The target is tritrans,polycis-undecaprenyl-diphosphate synthase (geranylgeranyl-diphosphate specific) from Caldisphaera, possibly just one domain of it. The site lies in the C-terminal part of the chain and is made mostly of helices and loops.

Target sequence: MSKKIIGVGRKVIPNHIGIIPDGNRRWAKKIGIDYFTAYRQGFENLKRILDSIIDLSIYNASVYILSYENCKKRTKDELNFLFNLSREGFKYIRENKKLQKNDISVRVTGDLSIPPDFVLDEIEKTHEETKNRNNGVLNLAYCYSGEWEIEKIKRGERPVSLDLSPIDLVIRTGGVKRISGFFPLLVNYAEFYFSDILWPDFNKSELEKSIQWFSLQQRNFGV

Starting minibinder, 65 residues: SEKMKRYMAKFAELAKIFSKDFLVEHFKLQLKIVTNPEQRAFLREALRLLDEFPTNEEIVAYIES

Here is the predicted structure of the unmutated complex.
């Protein structure tokens, strides 16, 4: 059974959580800082949220790191910053002892022909060092879009999402009420939690609210 | 049920995007993973519709009628 019950009573938690962390640029404008500083704060927050997810005994997560569109269309300076931040992030993930202790493998999914070699080198190390872990998967969407995956399938290529379990709960921050091509093959059964909170302000308490809300949706059908 | 209606609406969206053959393969693989009875009932009905109708356009029209 993929769902877990935690705490007092019969609380249902998601087996596979999806996260679309949106709102970094608007957060930058709100507090009067540059976009690059805001991207770094968004990354620092991702570290905290991933830690919280594992502490809540959720070992499968899919996170929308960087869209295919952004990889194609952001300015050279912005892409250079994002690629360097991404290398730092993948190294952090690869060296993360909580992921190792809980036997969670890491998969980076997307058009990996786009990032520069220094990012690809870190991705390959991350794949190689985590490939034999068997208790869960951290799936990082990087230069990814549902449209890109559809075009792969039309060319007869294997879907990148085929071997992943369905996503049970998708959380999108930043006030936009759509999924923007986030793993269309994995979200068939997902409950969608849309928060107005901008990603850098989304904390563990807000994560717990979304999981509580998810649990209530399950009880409505369990009688 | 309300969940069945939502699952069918999502199936219709997938049918606008993916071929019948791909959806058949995808849903058959999901039947090997999924244990929830309502999700399994959806998967069986989706596969039935994929077998019954020659085109995805007809499936979408049926679901959205």

All structures and binding effects here are model predictions, so experiments might show something different. Each design adds mutations to the best one so far, the working design. Initially that is the starting binder, which cannot be placed on the target with confidence.

Should the binder carry p.Ala12Val and p.Leu14Phe in helix 1 and p.Gln30Asp in helix 2, its predicted affinity falls. Neither version docks reliably, so there are no contacts to explain the loss, and no single mutation can be blamed.

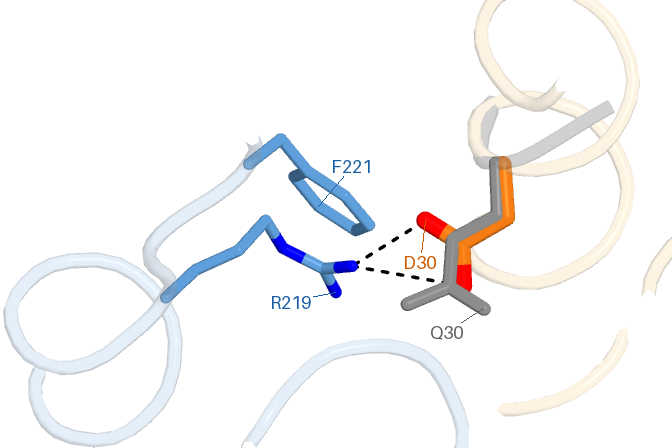
Binder p.Gln30Asp near target Arg219 and Phe221, with the old binder laid onto the new pose (old side chain gray, new one orange, target residues blue). Here and below, any dashes link polar atoms that lie close in one sampled model; the text goes by what most predictions agree on, which may be fewer bonds.

Once p.His26Phe and p.Gln30Asp are in helix 2 and p.Val34Ser is in the following loop, computed affinity is lower. Placement remains uncertain. This design shares Asp30 with the previous one, but neither tests it alone.

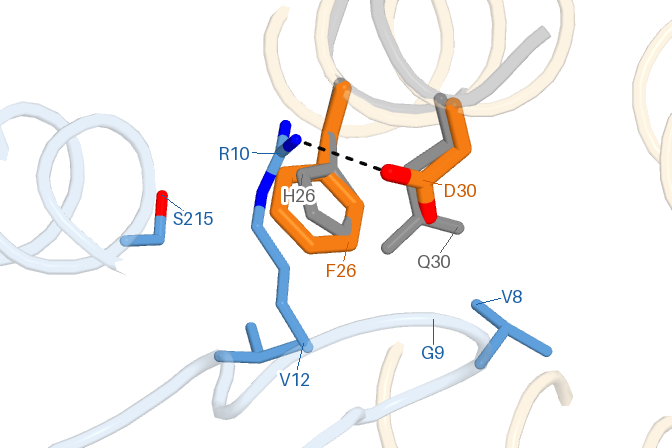
Binder p.His26Phe and p.Gln30Asp near target Val8, Gly9, Arg10, Val12 and Ser215, with the old binder laid onto the new pose.

Under p.His26Met, the modelled interface becomes neither stronger nor weaker. A flexible hydrophobic side chain in place of this helix 2 histidine leaves the binder without a settled position, and the mutation is not kept.

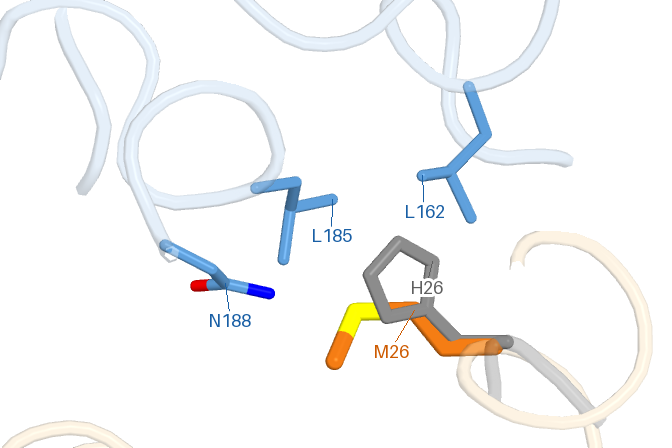
Binder p.His26Met with target Leu162, Leu185 and Asn188.

The helix 3 mutation p.Leu43Pro probably impairs binding, according to the prediction. Proline lacks the backbone NH that a helix uses for hydrogen bonding, so it may disturb the fold, though there is no dependable complex to check this against.

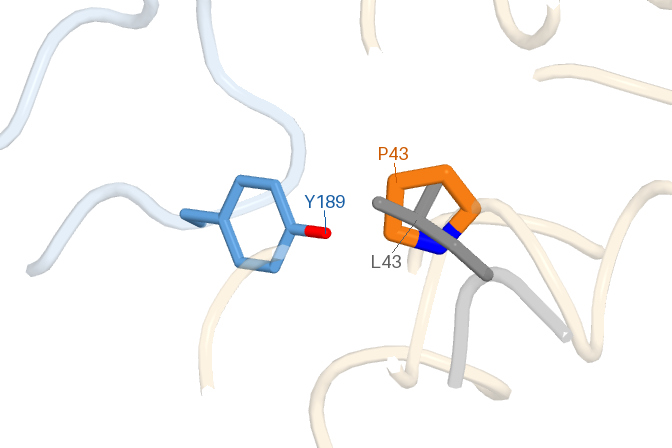
Binder p.Leu43Pro with target Tyr189.

Should helix 3 carry p.Gln39Arg, affinity is expected to fall. A neutral amide becomes a longer, positively charged side chain, but with docking unresolved the cause is unclear. The starting binder remains the working design.

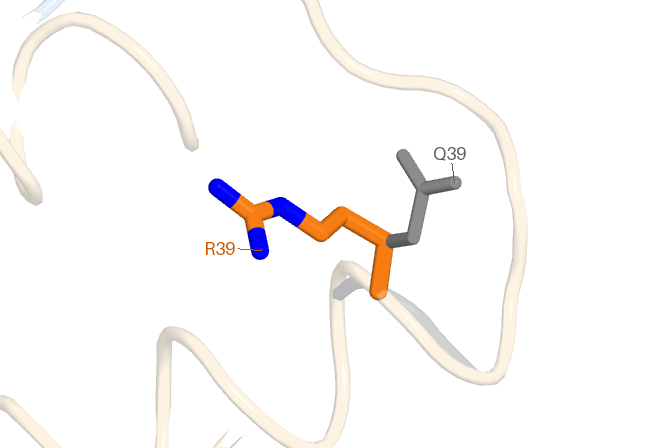
Binder p.Gln39Arg, with the old binder laid onto the new pose and no target residue close enough to draw.

Once p.Tyr7Ser, p.Phe18Leu and p.Ile33Met are in the sequence, predicted affinity is much higher, and the binder takes up a well-defined position. In helix 1, Ser7 hydrogen bonds to the backbone of target Asn188 and rests against target Tyr189. Leu18, in the loop after that helix, meets the hydrophobic pair Ile150 and Ile153 on a target helix. Met33, in helix 2, lies along target Asp163, Leu164 and Ser165.

Plausibly, the small serine lets helix 1 approach the target backbone, leucine fits the isoleucines better than a flat ring, and methionine bends to follow the surface. The mutations arrive together, so they share the credit, and all three enter the working design.

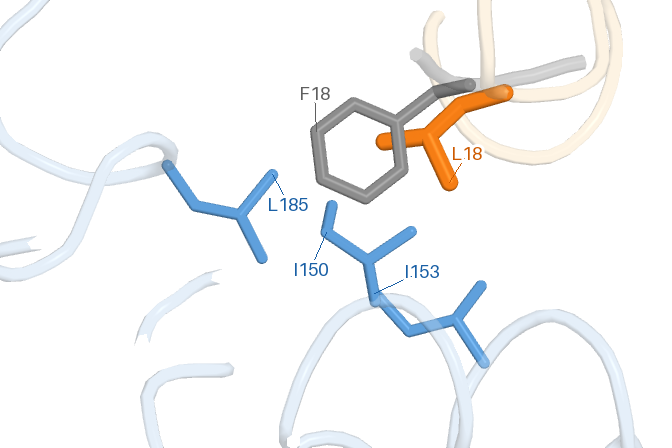
Binder p.Phe18Leu with target Ile150, Ile153 and Leu185.

Under p.Leu14Pro, p.Phe27His and p.Gln39Arg, one in each helix, the computed interface becomes much weaker and the defined placement is lost. In the working design, Leu14 contacts target Leu185, Phe27 grazes target Asn188, and Gln39 sits against target Pro166 and Tyr189. Proline within helix 1 is a natural suspect, but Arg39 is also unfavorable alone in the starting binder.

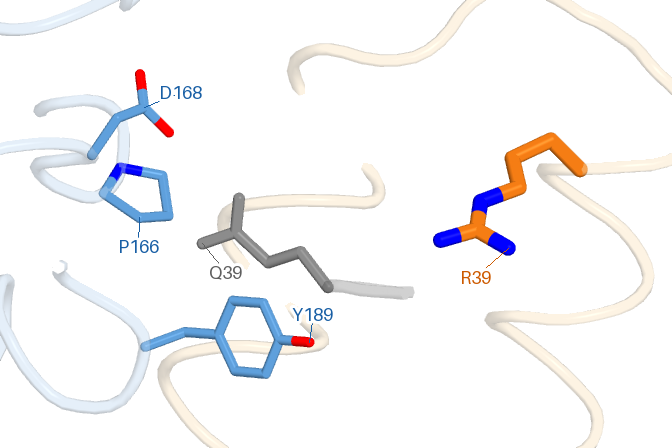
Binder p.Gln39Arg near target Pro166, Asp168 and Tyr189, with the variant laid onto the working design's pose.

By prediction, p.Gln39Tyr probably makes no real difference to binding. Tyrosine touches the same target residues as glutamine, Pro166 and Tyr189, so the ring seems to be accommodated without adding anything. Gln39 stays.

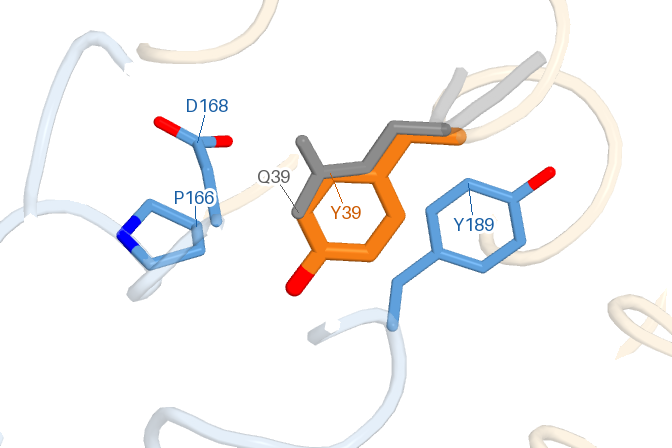
Binder p.Gln39Tyr with target Pro166, Asp168 and Tyr189.

Should the binder carry p.Ser7Arg, its modelled affinity falls sharply. Serine bonds to the backbone of target Asn188 right beside Tyr189, whereas the arginine variant no longer docks reliably. Designs with Tyr7 also lack a clear placement, which suggests there is little room for a large side chain here.

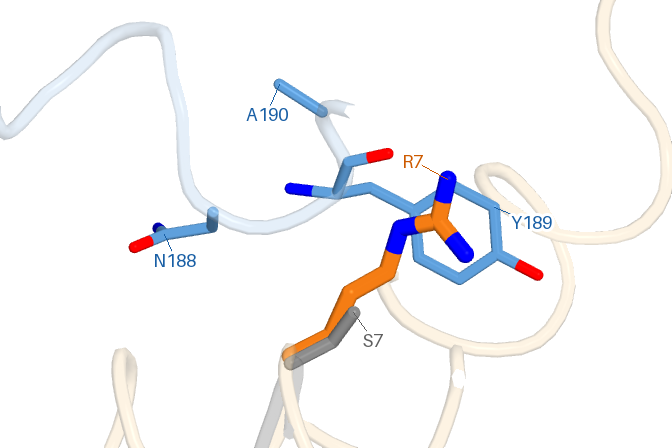
Binder p.Ser7Arg near target Asn188, Tyr189 and Ala190, with the variant laid onto the working design's pose.

Once p.Phe22Ile, p.His26Gln and p.Val34Met are in place, expected affinity is far lower and the binding mode becomes uncertain. Before the change, Phe22 in helix 2 covers a hydrophobic patch of target Ile153, Pro159 and Leu185. Binder His26 leans on that same leucine and hydrogen bonds to its backbone, while Val34 touches target Pro166. Isoleucine may cover the patch less well, but any of the three mutations could be responsible.

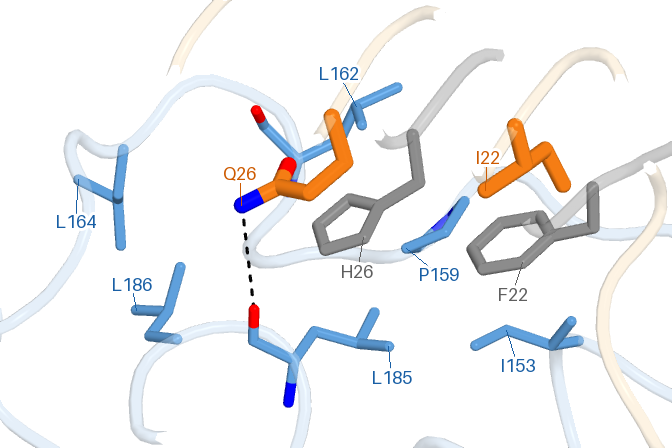
Binder p.Phe22Ile and p.His26Gln with target Ile153, Pro159, Leu162, Leu164, Leu185 and Leu186.

Under p.Phe22Tyr, p.Phe27Met and p.Glu38Val, the predicted interface becomes far weaker, again with no trustworthy placement. Tyrosine would bring a hydroxyl to the hydrophobic patch, and methionine replaces a ring that only brushes target Asn188. In helix 3, Glu38 contacts target Tyr189 and Phe221 and makes a hydrogen bond to Tyr189 that a valine side chain cannot. These effects cannot be separated.

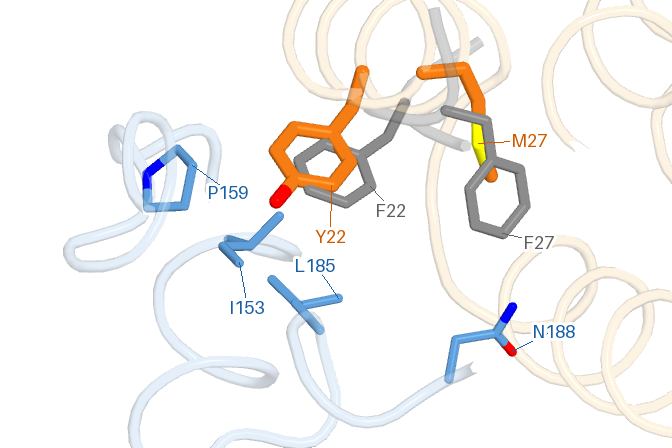
Binder p.Phe22Tyr and p.Phe27Met with target Ile153, Pro159, Leu185 and Asn188.

In the model, p.Leu14Lys probably impairs binding, and by a wide margin. Leucine's contact with target Leu185 gives way to contacts with target Pro184 and Asn188, including hydrogen bonds to Asn188 and the Pro184 backbone. A likely reading is that these bonds do not repay the cost of putting a charge beside a hydrophobic surface. Leu14 stays.

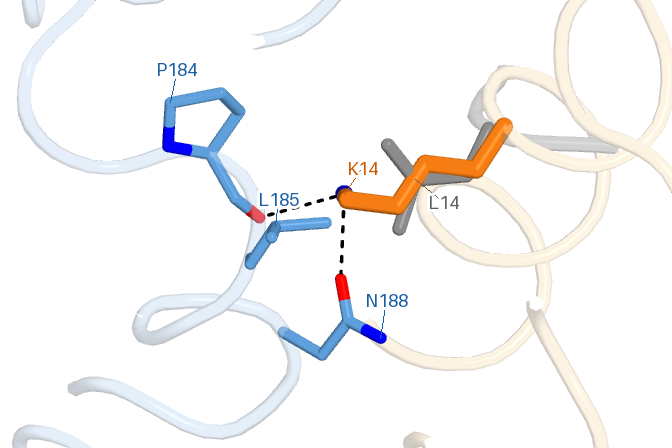
Binder p.Leu14Lys with target Pro184, Leu185 and Asn188.

Should the binder carry p.Gln39Ser, its computed affinity holds roughly steady. Serine loses target Pro166 and only just reaches Tyr189, and binder Glu38 loses its hydrogen bond to that tyrosine. These interactions apparently contribute little, and the working design is unchanged.

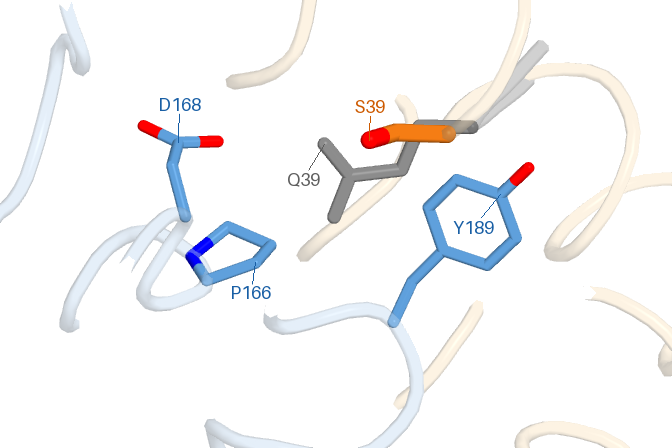
Binder p.Gln39Ser with target Pro166, Asp168 and Tyr189.

Once p.Lys3His is in helix 1, predicted affinity is much lower. Histidine keeps the hydrogen bond to the backbone of target Tyr189 and still touches Tyr189 and Glu191, but lysine's salt bridge to Glu191 disappears. Binder Met33 also loses contact with target Asp163. Since histidine is shorter and mostly uncharged, the missing charge pair is the likeliest explanation.

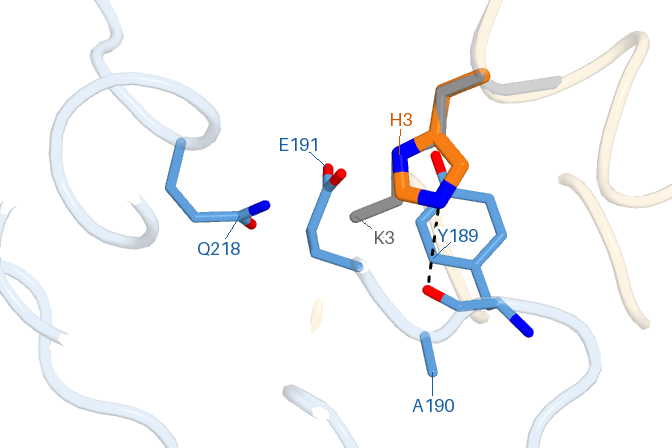
Binder p.Lys3His with target Tyr189, Ala190, Glu191 and Gln218.

Under p.Ser19Pro, the modelled interface becomes stronger. This loop serine has no consistent target contact, proline only skims target Ile153, and binder Leu14 even loses its contact with target Leu185. The contacts therefore do not explain the gain, though proline may stiffen the turn between binder Leu18 and Phe22. Pro19 joins the working design.

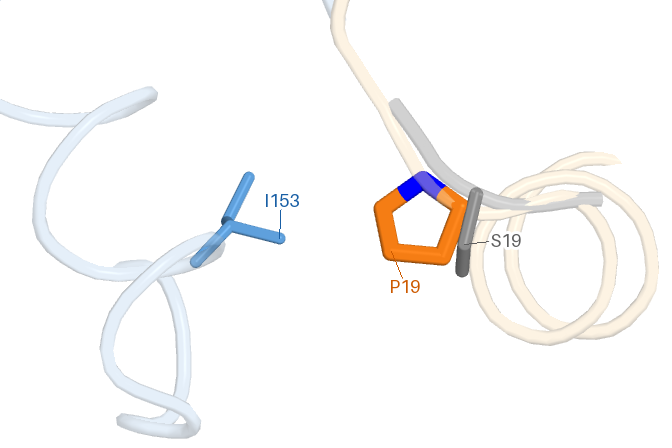
Binder p.Ser19Pro with target Ile153.

The mutation p.Gln30Asn probably leaves predicted binding about the same. The shorter amide still meets target Pro166 but gives up glutamine's hydrogen bond to the backbone of target Leu185, while binder His26 gains contact with target Leu162. Either the bond matters little or the new contact offsets it. Gln30 stays.

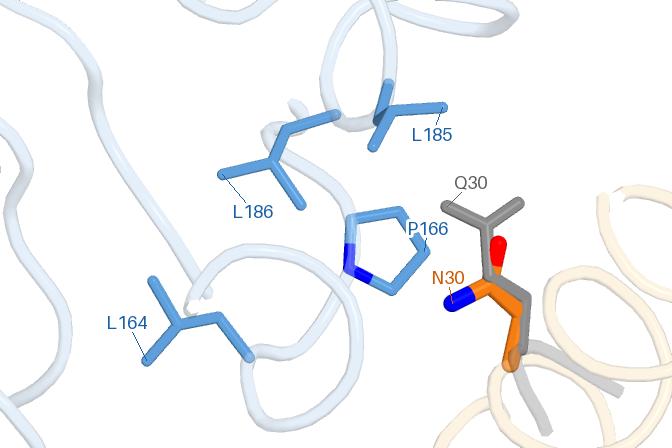
Binder p.Gln30Asn with target Leu164, Pro166, Leu185 and Leu186.

Should the binder carry p.Leu43Ile, its affinity is predicted to rise. Neither side chain at this helix 3 position touches the target consistently, yet binder Leu14 regains target Leu185 and binder His26 picks up target Leu162. The effect may be indirect, through the way the binder's helices fit together. Ile43 is kept.

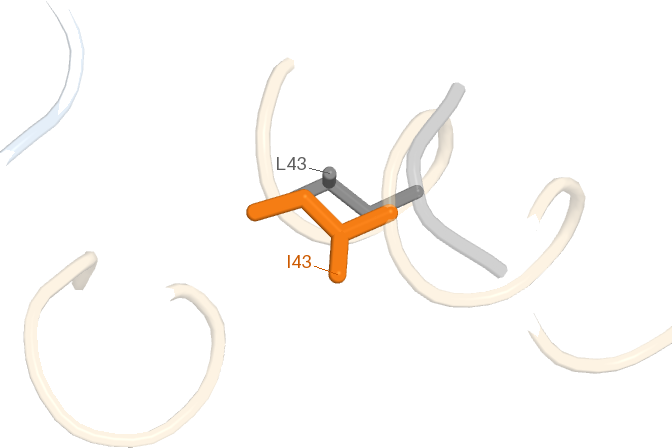
Binder p.Leu43Ile, with no target residue close enough to draw.

The best design overall thus carries p.Tyr7Ser, p.Phe18Leu, p.Ser19Pro, p.Ile33Met and p.Leu43Ile. It is predicted to bind far better than the starting binder, with a confidently modelled interface.

Final sequence: SEKMKRSMAKFAELAKILPKDFLVEHFKLQLKMVTNPEQRAFIREALRLLDEFPTNEEIVAYIES

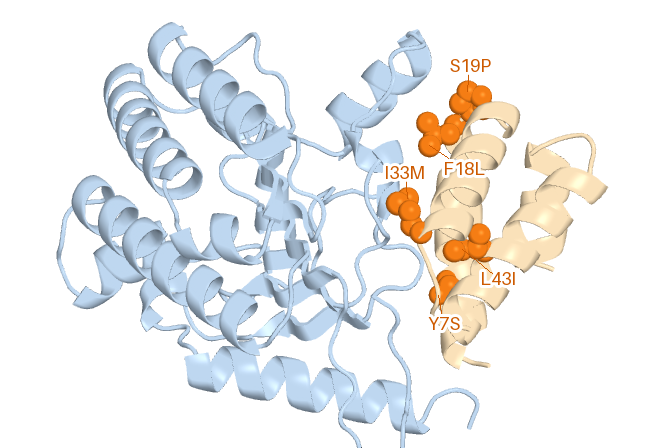
The whole final complex, with the target pale blue, the binder pale orange and the side chains that differ from the start as orange spheres.

For this target, the predictions favor a binder that covers a hydrophobic patch and anchors to the more polar stretch beside it. On the patch, binder Leu14 meets target Pro184 and Leu185, binder Ile17 and Leu18 gather around target Ile150, and binder Phe22 spans target Ile153, Pro159, Leu162 and Leu185. Nonpolar side chains look best here, although position 22 is only ever changed alongside others. Along target Asn188 to Phe192, the preference is for a long, positive side chain at binder position 3, facing target Glu191, and a small hydrogen-bonding one at position 7. Binder Lys10, Glu38 and Phe42 add packing along this stretch.

Helix 2 extends the interface, with His26 and Gln30 bonding to the backbone of target Leu185, Glu25 pairing with target Arg158, and Leu29 and Met33 covering target Leu162 to Ser165. Away from the main contacts, the predictions favor proline at 19 and isoleucine at 43. They tolerate asparagine at 30 and tyrosine or serine at 39. They argue against histidine at 3, bulk at 7, lysine at 14, proline inside the helices and, less certainly, arginine at 39.